# A nanobody interface with a DUF1493 family protein

The target is a DUF1493 family protein: MVNNQDVIDWYNLGWNKTGKWPVTIDTSLTTGRYVWVWETGEEIMTSYFKTFGVDTEGFNFLKYWPDEKGMIPNFLLPKSCRVKYIEPAPLTLRMLAESARAGKWLYD

The starting binder is a nanobody, numbered sequentially along its chain: EVQLLESGGGEVQPGGSLRLSCAASGFTVSSAIMHWYRQAPGKQREWVSTITWNGKTYYASSVKGRFTISRDNAKNTLYLQMSSLRAEDTAVYYCAKNDYHRGHIWTEPYWGQGTLVTVKP

Folding the sequences together gives this model.
Amino acid sequence: MVNNQDVIDWYNLGWNKTGKWPVTIDTSLTTGRYVWVWETGEEIMTSYFKTFGVDTEGFNFLKYWPDEKGMIPNFLLPKSCRVKYIEPAPLTLRMLAESARAGKWLYD
Amino acid sequence: EVQLLESGGGEVQPGGSLRLSCAASGFTVSSAIMHWYRQAPGKQREWVSTITWNGKTYYASSVKGRFTISRDNAKNTLYLQMSSLRAEDTAVYYCAKNDYHRGHIWTEPYWGQGTLVTVKP
Repeated sequence: MVNNQDVIDWYNLGWNKTGKWPVTIDTSLTTGRYVWVWETGEEIMTSYFKTFGVDTEGFNFLKYWPDEKGMIPNFLLPKSCRVKYIEPAPLTLRMLAESARAGKWLYD
Repeated sequence: EVQLLESGGGEVQPGGSLRLSCAASGFTVSSAIMHWYRQAPGKQREWVSTITWNGKTYYASSVKGRFTISRDNAKNTLYLQMSSLRAEDTAVYYCAKNDYHRGHIWTEPYWGQGTLVTVKP
């Protein structure tokens, strides 16, 4: 059974090796003080599905990274400068752990 | 300690040119997302231009074709080359940065103190 700490440990090993910022099960990859760009988000999610054997059916990447590939992330611009802004849905380590326990994505 | 020190502001005639500089310390400009913002009297701060870690540049529609953002990594300095200046470009110009590390962005910007650009009527 995948527990919350297994996901936290996997995440830290792959993307927070220095421990530069502490994470909790409620840390989001797409919202808050620290966010991942589209390209790295793709790498993280690919590794997640492979590592925990999670069925990818139902996962909508653009719900969490709605920016166009290769564009400046819209959150770096004032809302008045954003022509087509779609707010990223939060993507937390808790959501990853719950979906890993279920063997399938739970949040779309 | 992160510091951003703007310079190069001054008075200029319409149609004139200025180059703004932002000397950075406490980080490497090529490792960050660097911005120029401006604030005209009585108005909200508005975004002007951005250069990302991979060197891509972005501009507000009001300045596109007239302003050029660039950086000199050896001098750890961000620039804004302004040309064809207009009265509406009068503002305090601010250098700003977001931390970036291997695809991870800290969303709280660091701000400089600002440098005043005045385009005479």

All structures and binding effects described here are computed, not measured.

## The CDR3 loop along the target's strand

The first trial makes the edit T107→W in the binder's CDR3. For this variant, predicted binding deteriorates sharply. T107 hydrogen-bonds to the backbone of target G32 and R33 and rests against target R33, V35 and F75. The tryptophan variant cannot be placed on the target with confidence, which suggests that an indole is too large for this snug, partly polar site. The starting design remains the current lead.

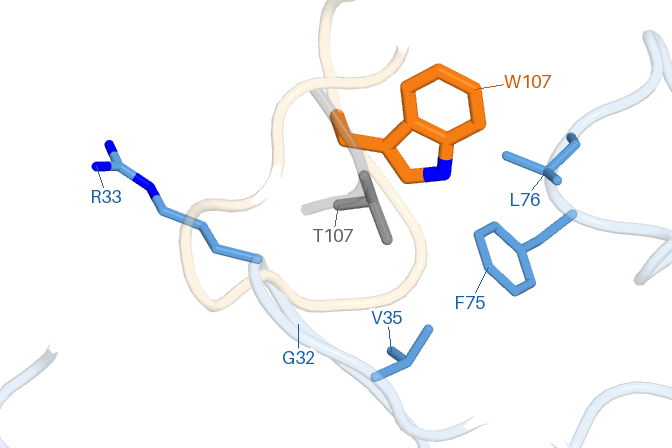
T107→W laid onto the earlier pose, with the old side chain gray, the new one orange, and target G32, R33, V35, F75 and L76 blue. Each close-up shows one of several predicted models, with close polar atoms joined by dashes; the text goes by what most predictions agree on, which may be fewer bonds.

With G103→V introduced, the computed affinity falls steeply. Binder G103 pairs its backbone with that of target V37, whereas the valine variant has no reliable bound structure. Glycine permits close approach and backbone angles that a branched residue resists, and either property could matter here.

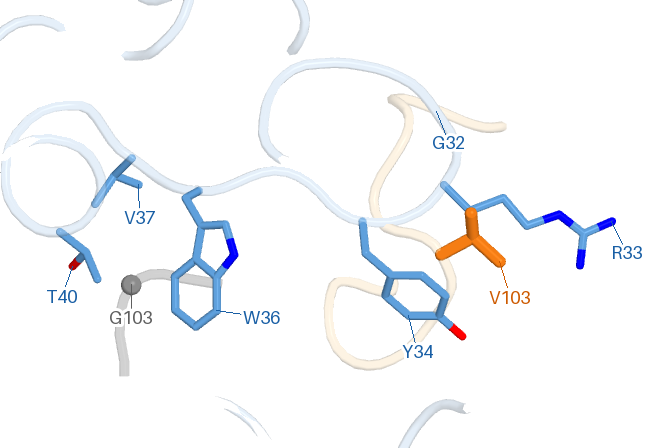
G103→V overlaid on the earlier pose, near target W36, V37 and T40.

When R102→I and G103→W are both included, the binder is expected to fall far short of the current lead. Binder R102 only grazes target W36 and T40, while G103 supplies the backbone bond to target V37. No convincing complex emerges after the edits. Crowding at position 103 is plausible, but this trial cannot separate the two changes.

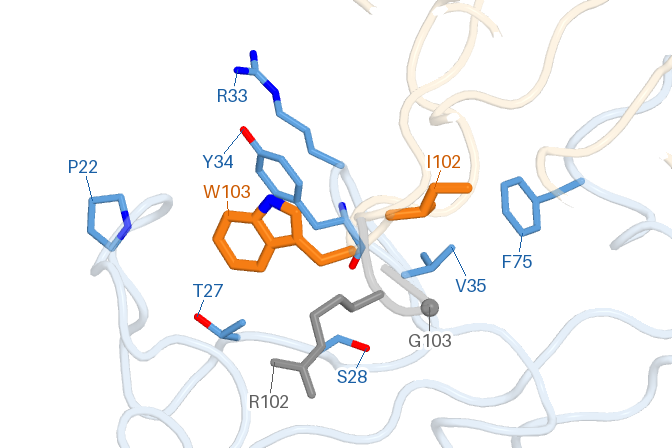
R102→I and G103→W laid onto the earlier pose, with target R33, Y34, V35 and F75.

If R102→W is made alone, the current lead is predicted to stay the better binder. The arginine has little contact to lose, yet the tryptophan variant's placement is uncertain. The contacts do not explain this loss.

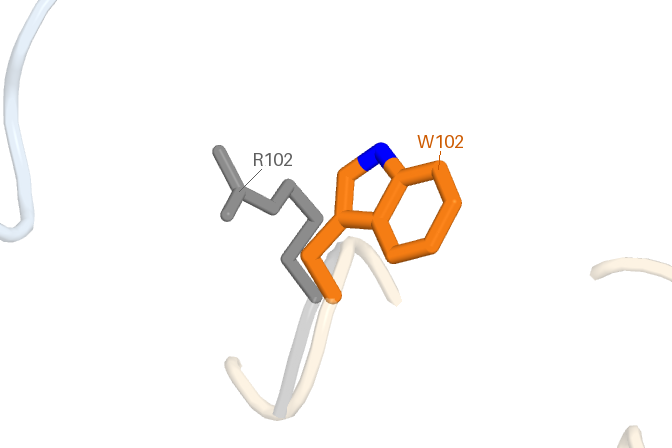
R102→W, with no target residue close enough to be drawn.

## CDR2, CDR3 and the surfaces around target I72 and R33

For the binder carrying T52→I and W106→D, the modelled association is favored over that of the current lead. In CDR2, T52 has no lasting contact, whereas I52 lies against target I72. In CDR3, D106 retains the tryptophan's contacts with target R33 and Y34 and adds a salt bridge to R33, which binder E108 now touches too. Both hydrophobic contact and charge pairing may contribute. The two edits are carried forward in the new current lead.

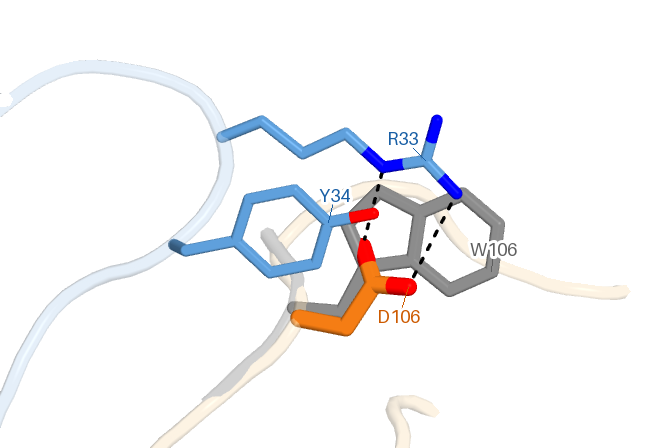
W106→D beside target R33 and Y34.

For the variant with I105→L and E108→D, predicted binding is essentially unchanged. Binder L105 preserves the backbone bond to target V35 and the contacts with target F75 and L76, but trades packing against V37 and P73 for packing against V35. Binder D108 adds a salt bridge to target R33. The effects may be small or may cancel, so an added salt bridge is no guarantee of a gain. Neither edit is kept.

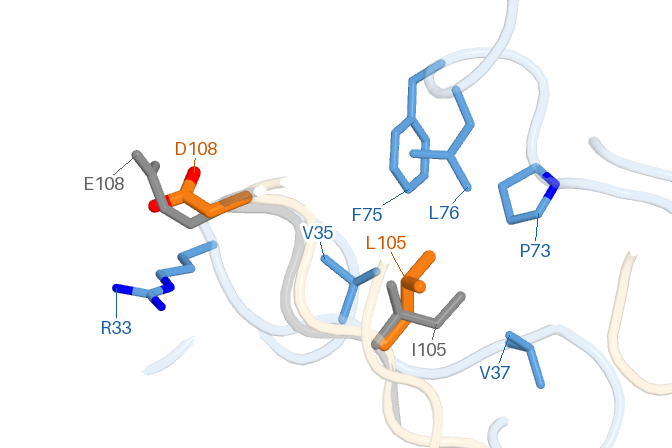
I105→L and E108→D among target R33, V35, V37, P73, F75 and L76.

With W53→Y and Y100→L introduced, the computed affinity holds about steady. Both binder positions merely brush target V37, before and after. Elsewhere, binder N54 gains a hydrogen bond to the backbone of target G70, and binder I105 loses contact with target F75. The edited sites seem peripheral enough to accept these substitutes, and the current lead stands.

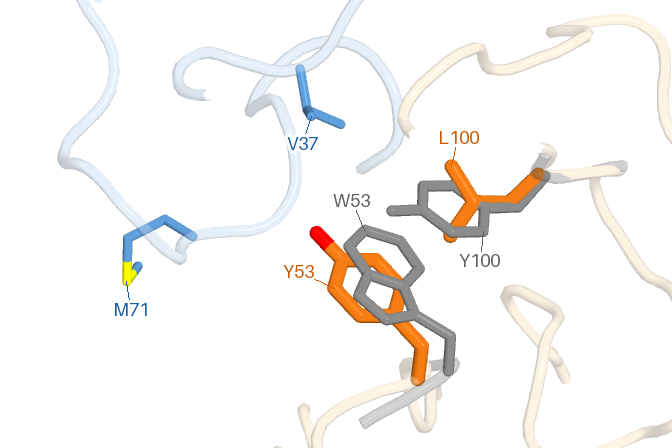
W53→Y and Y100→L near target V37 and M71.

When T50→Y and T107→Q are included, the binder is expected to underperform the current lead by a wide margin. Binder T50 sits against target I72, and binder T107 bonds to the target backbone at G32 and R33. With both threonines enlarged, no dependable binding arrangement is found. The result agrees with a tight space around position 107, although the tyrosine could also be responsible.

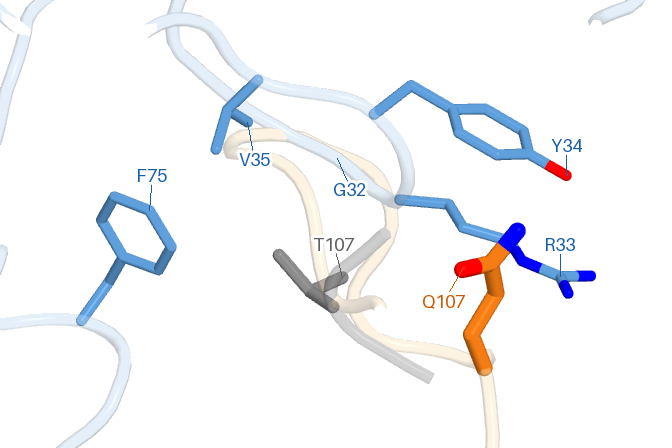
T107→Q overlaid on the earlier pose, with target G32, R33, Y34, V35 and F75.

## Beside target W36 and V37

If G103→A goes ahead, the current lead is predicted to be much the better binder. Alanine adds only a methyl group, yet the complex that held the backbone bond to target V37 is no longer modelled with confidence. The trouble with valine therefore seems to go beyond branching: this site may tolerate no side chain at all.

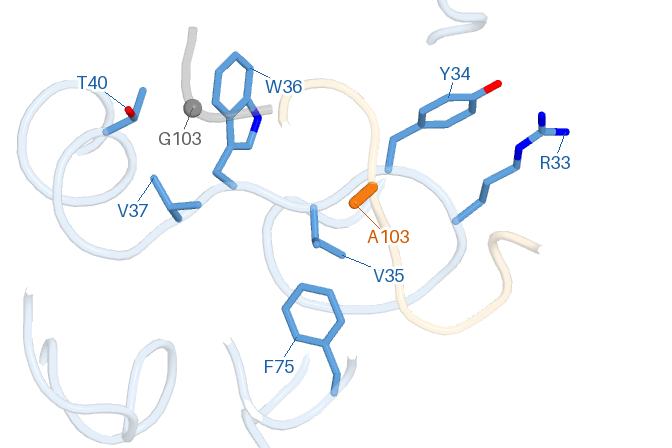
G103→A laid onto the earlier pose, near target V35, W36, V37 and T40.

For the binder carrying G103→Y and H104→W, the modelled association is strongly disfavored relative to the current lead. Binder H104 nestles among target W21, Y34, V35 and W36, next to the backbone bond made by G103. The variant has no trustworthy placement. Losing the glycine could account for that alone, so little can be inferred about tryptophan at 104.

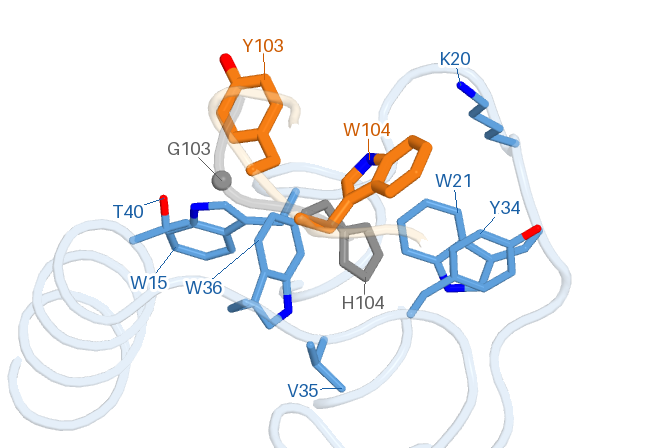
G103→Y and H104→W with target W21, Y34, V35, W36 and T40.

## The target's G70 loop and the R33 side chain

For the K56→H variant, predicted binding improves. In the current lead, K56 of CDR2 hardly reaches target G70, whereas histidine hydrogen-bonds to its backbone. A shorter, less flexible side chain may hold its polar group in place more readily. Binder I105 loses its contact with target F75, but the edit is favorable overall and joins the current lead.

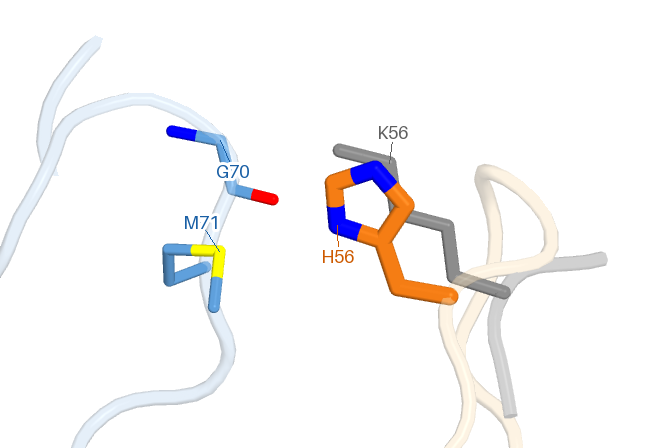
K56→H beside target G70 and M71.

With D106→P introduced, the computed affinity drops sharply. Binder D106 touches target R33 and Y34 and pairs with the arginine's charge, while the proline variant yields no credible complex. Proline removes the charge and restricts the backbone, which may disturb the hydrogen bonds made by binder I105 and T107 on either side.

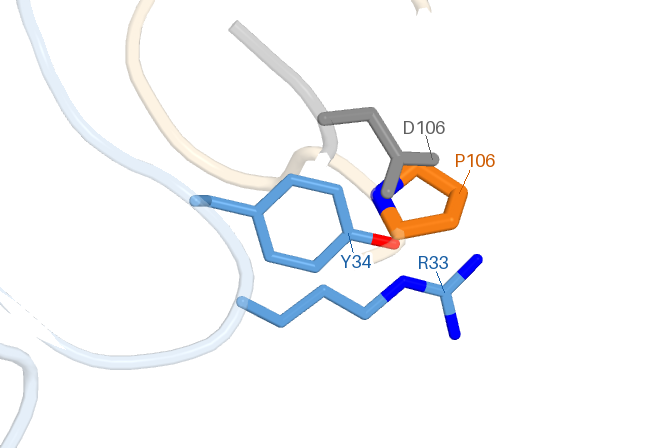
D106→P overlaid on the earlier pose, beside target R33 and Y34.

With T50→A included, the binder is expected to track the current lead closely. Threonine rests against target I72, and alanine scarcely reaches it. That contact appears dispensable, perhaps because binder I52 can cover the same target residue. The edit is not carried forward.

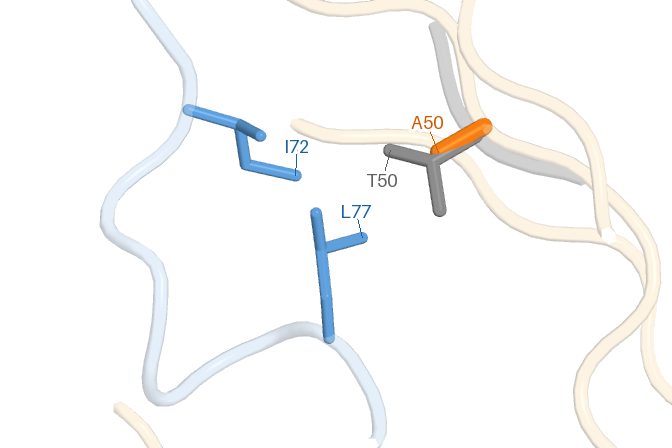
T50→A near target I72 and L77.

If D106→S is made, the current lead is predicted to remain the stronger binder. Serine keeps the contact with target Y34 but gives up both the packing and the salt bridge with target R33. Binder I105 regains target F75 without making up the difference. This single edit supports the inference that a negative charge at 106 is useful, though it does not show how much of the earlier paired gain came from aspartate.

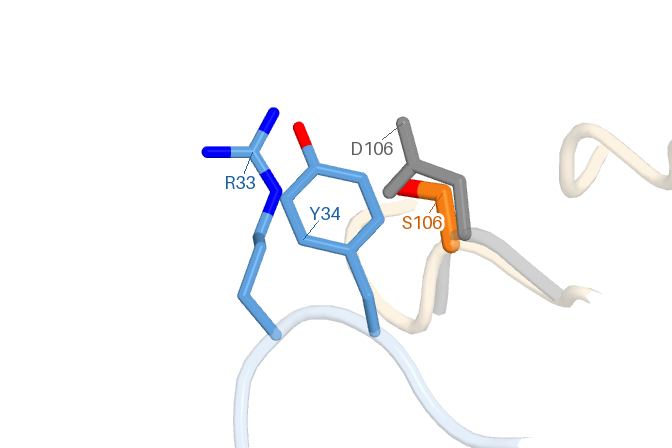
D106→S beside target R33 and Y34.

## The middle of CDR3

For the binder carrying Y100→R and R102→N, the modelled association is heavily disfavored relative to the current lead. Binder Y100 lightly touches target V37, while R100 finds no stable partner. Binder N102 gains a backbone hydrogen bond with target T40, and binder I105 again reaches target F75. These contacts do not account for so large a loss, and neither edit can be singled out.

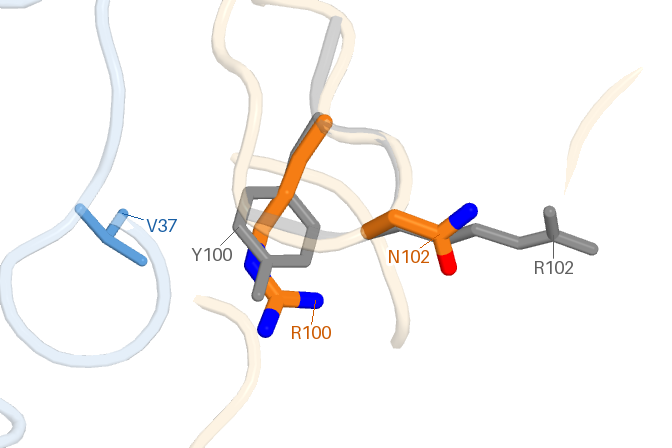
Y100→R and R102→N with target V37.

For the G103→S variant, predicted binding deteriorates severely. The glycine's backbone pairing with target V37 gives way to an uncertain placement of the whole binder. A small polar side chain thus fares as poorly as a small nonpolar one, which points to space or backbone geometry as the constraint.

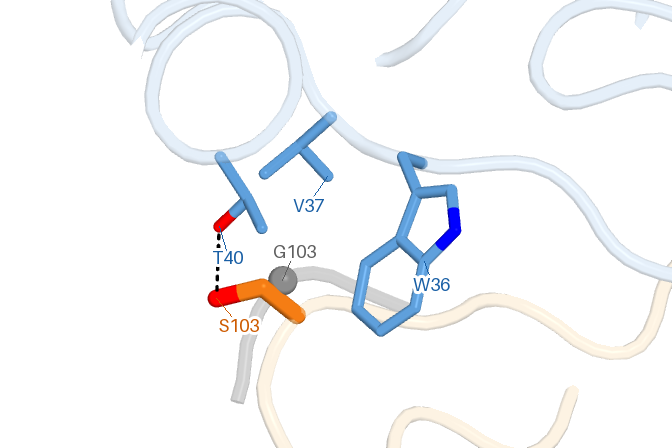
G103→S laid onto the earlier pose, near target W36, V37 and T40.

With I105→W introduced, the computed affinity falls a long way. Binder I105 bonds through its backbone to target V35 and fits its side chain among target V37, P73 and L76. No well-defined complex is obtained with tryptophan. Since leucine is tolerated in an earlier paired edit, the site seems to accept a medium aliphatic group but not a broad, rigid ring system.

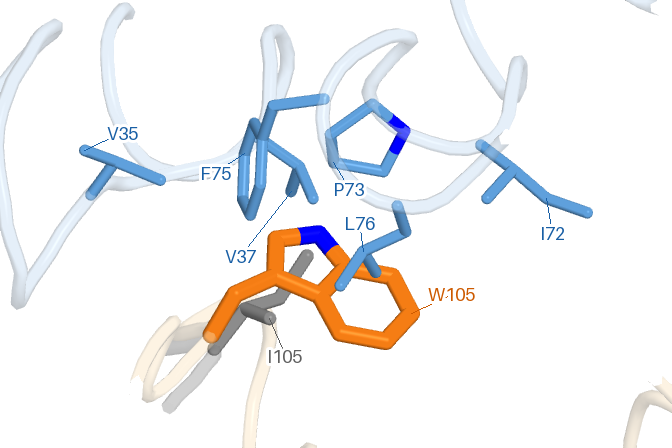
I105→W among target V35, V37, I72, P73, F75 and L76.

With H104→L included, the binder is expected to outbind the current lead. Leucine touches the same target residues as histidine: W21, Y34, V35 and W36. As the partners are unchanged, the gain may come from chemistry, with a nonpolar side chain costing less to bury against this largely aromatic patch than a polar imidazole. The edit is kept.

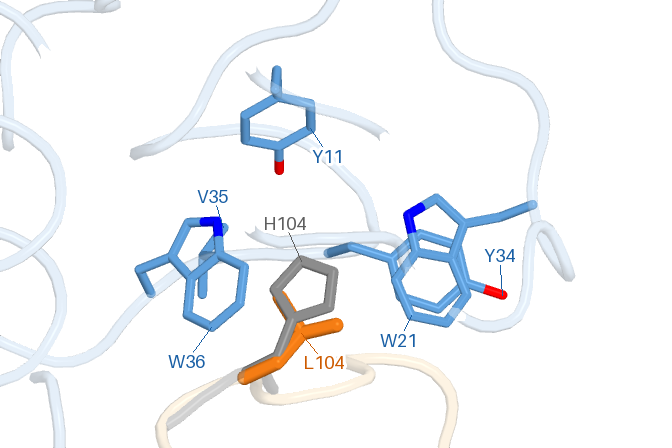
H104→L among target Y11, W21, Y34, V35 and W36.

## The interface as a whole

The best design of the series carries T52→I, K56→H, H104→L and W106→D. It is predicted to bind far better than the starting design, and its interface is modelled with moderate confidence.

Its sequence is: EVQLLESGGGEVQPGGSLRLSCAASGFTVSSAIMHWYRQAPGKQREWVSTIIWNGHTYYASSVKGRFTISRDNAKNTLYLQMSSLRAEDTAVYYCAKNDYHRGLIDTEPYWGQGTLVTVKP

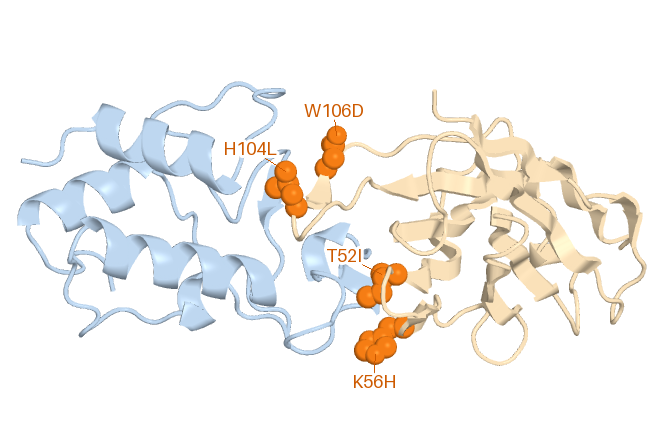
The final complex, with the target pale blue, the binder pale orange and the side chains that differ from the start as orange spheres.

The predictions favor a binder whose CDR3 runs along the target's short strand and its flanks, with binder G103, I105 and T107 bonding backbone to backbone with target V37, V35 and R33, respectively. Within that stretch they favor glycine at 103, leucine at 104 against the aromatic patch, a medium aliphatic residue at 105, aspartate at 106 opposite target R33, and a compact threonine at 107.

A second surface meets the target from G70 to C81. Binder I52 and Y58 cover target M71 and I72, and framework W47 lies against target L77, P78 and C81, so hydrophobic side chains appear to suit it, although binder positions 47 and 58 are never varied. Histidine is favored over lysine at binder position 56, but in the final model the bond to target G70 comes from binder N54, leaving the histidine's exact role uncertain. Binder positions 50, 53, 100 and 108 show some latitude, the last three only in paired edits.

The predictions disfavor every replacement tried for binder G103, along with tryptophan at 102, 105 or 107, and proline or serine at 106. They also disfavor T50→Y together with T107→Q, and Y100→R together with R102→N. Overall, they favor preserving the close backbone pairing and matching each side chain to the polarity and charge of the target beside it, without adding bulk along the strand.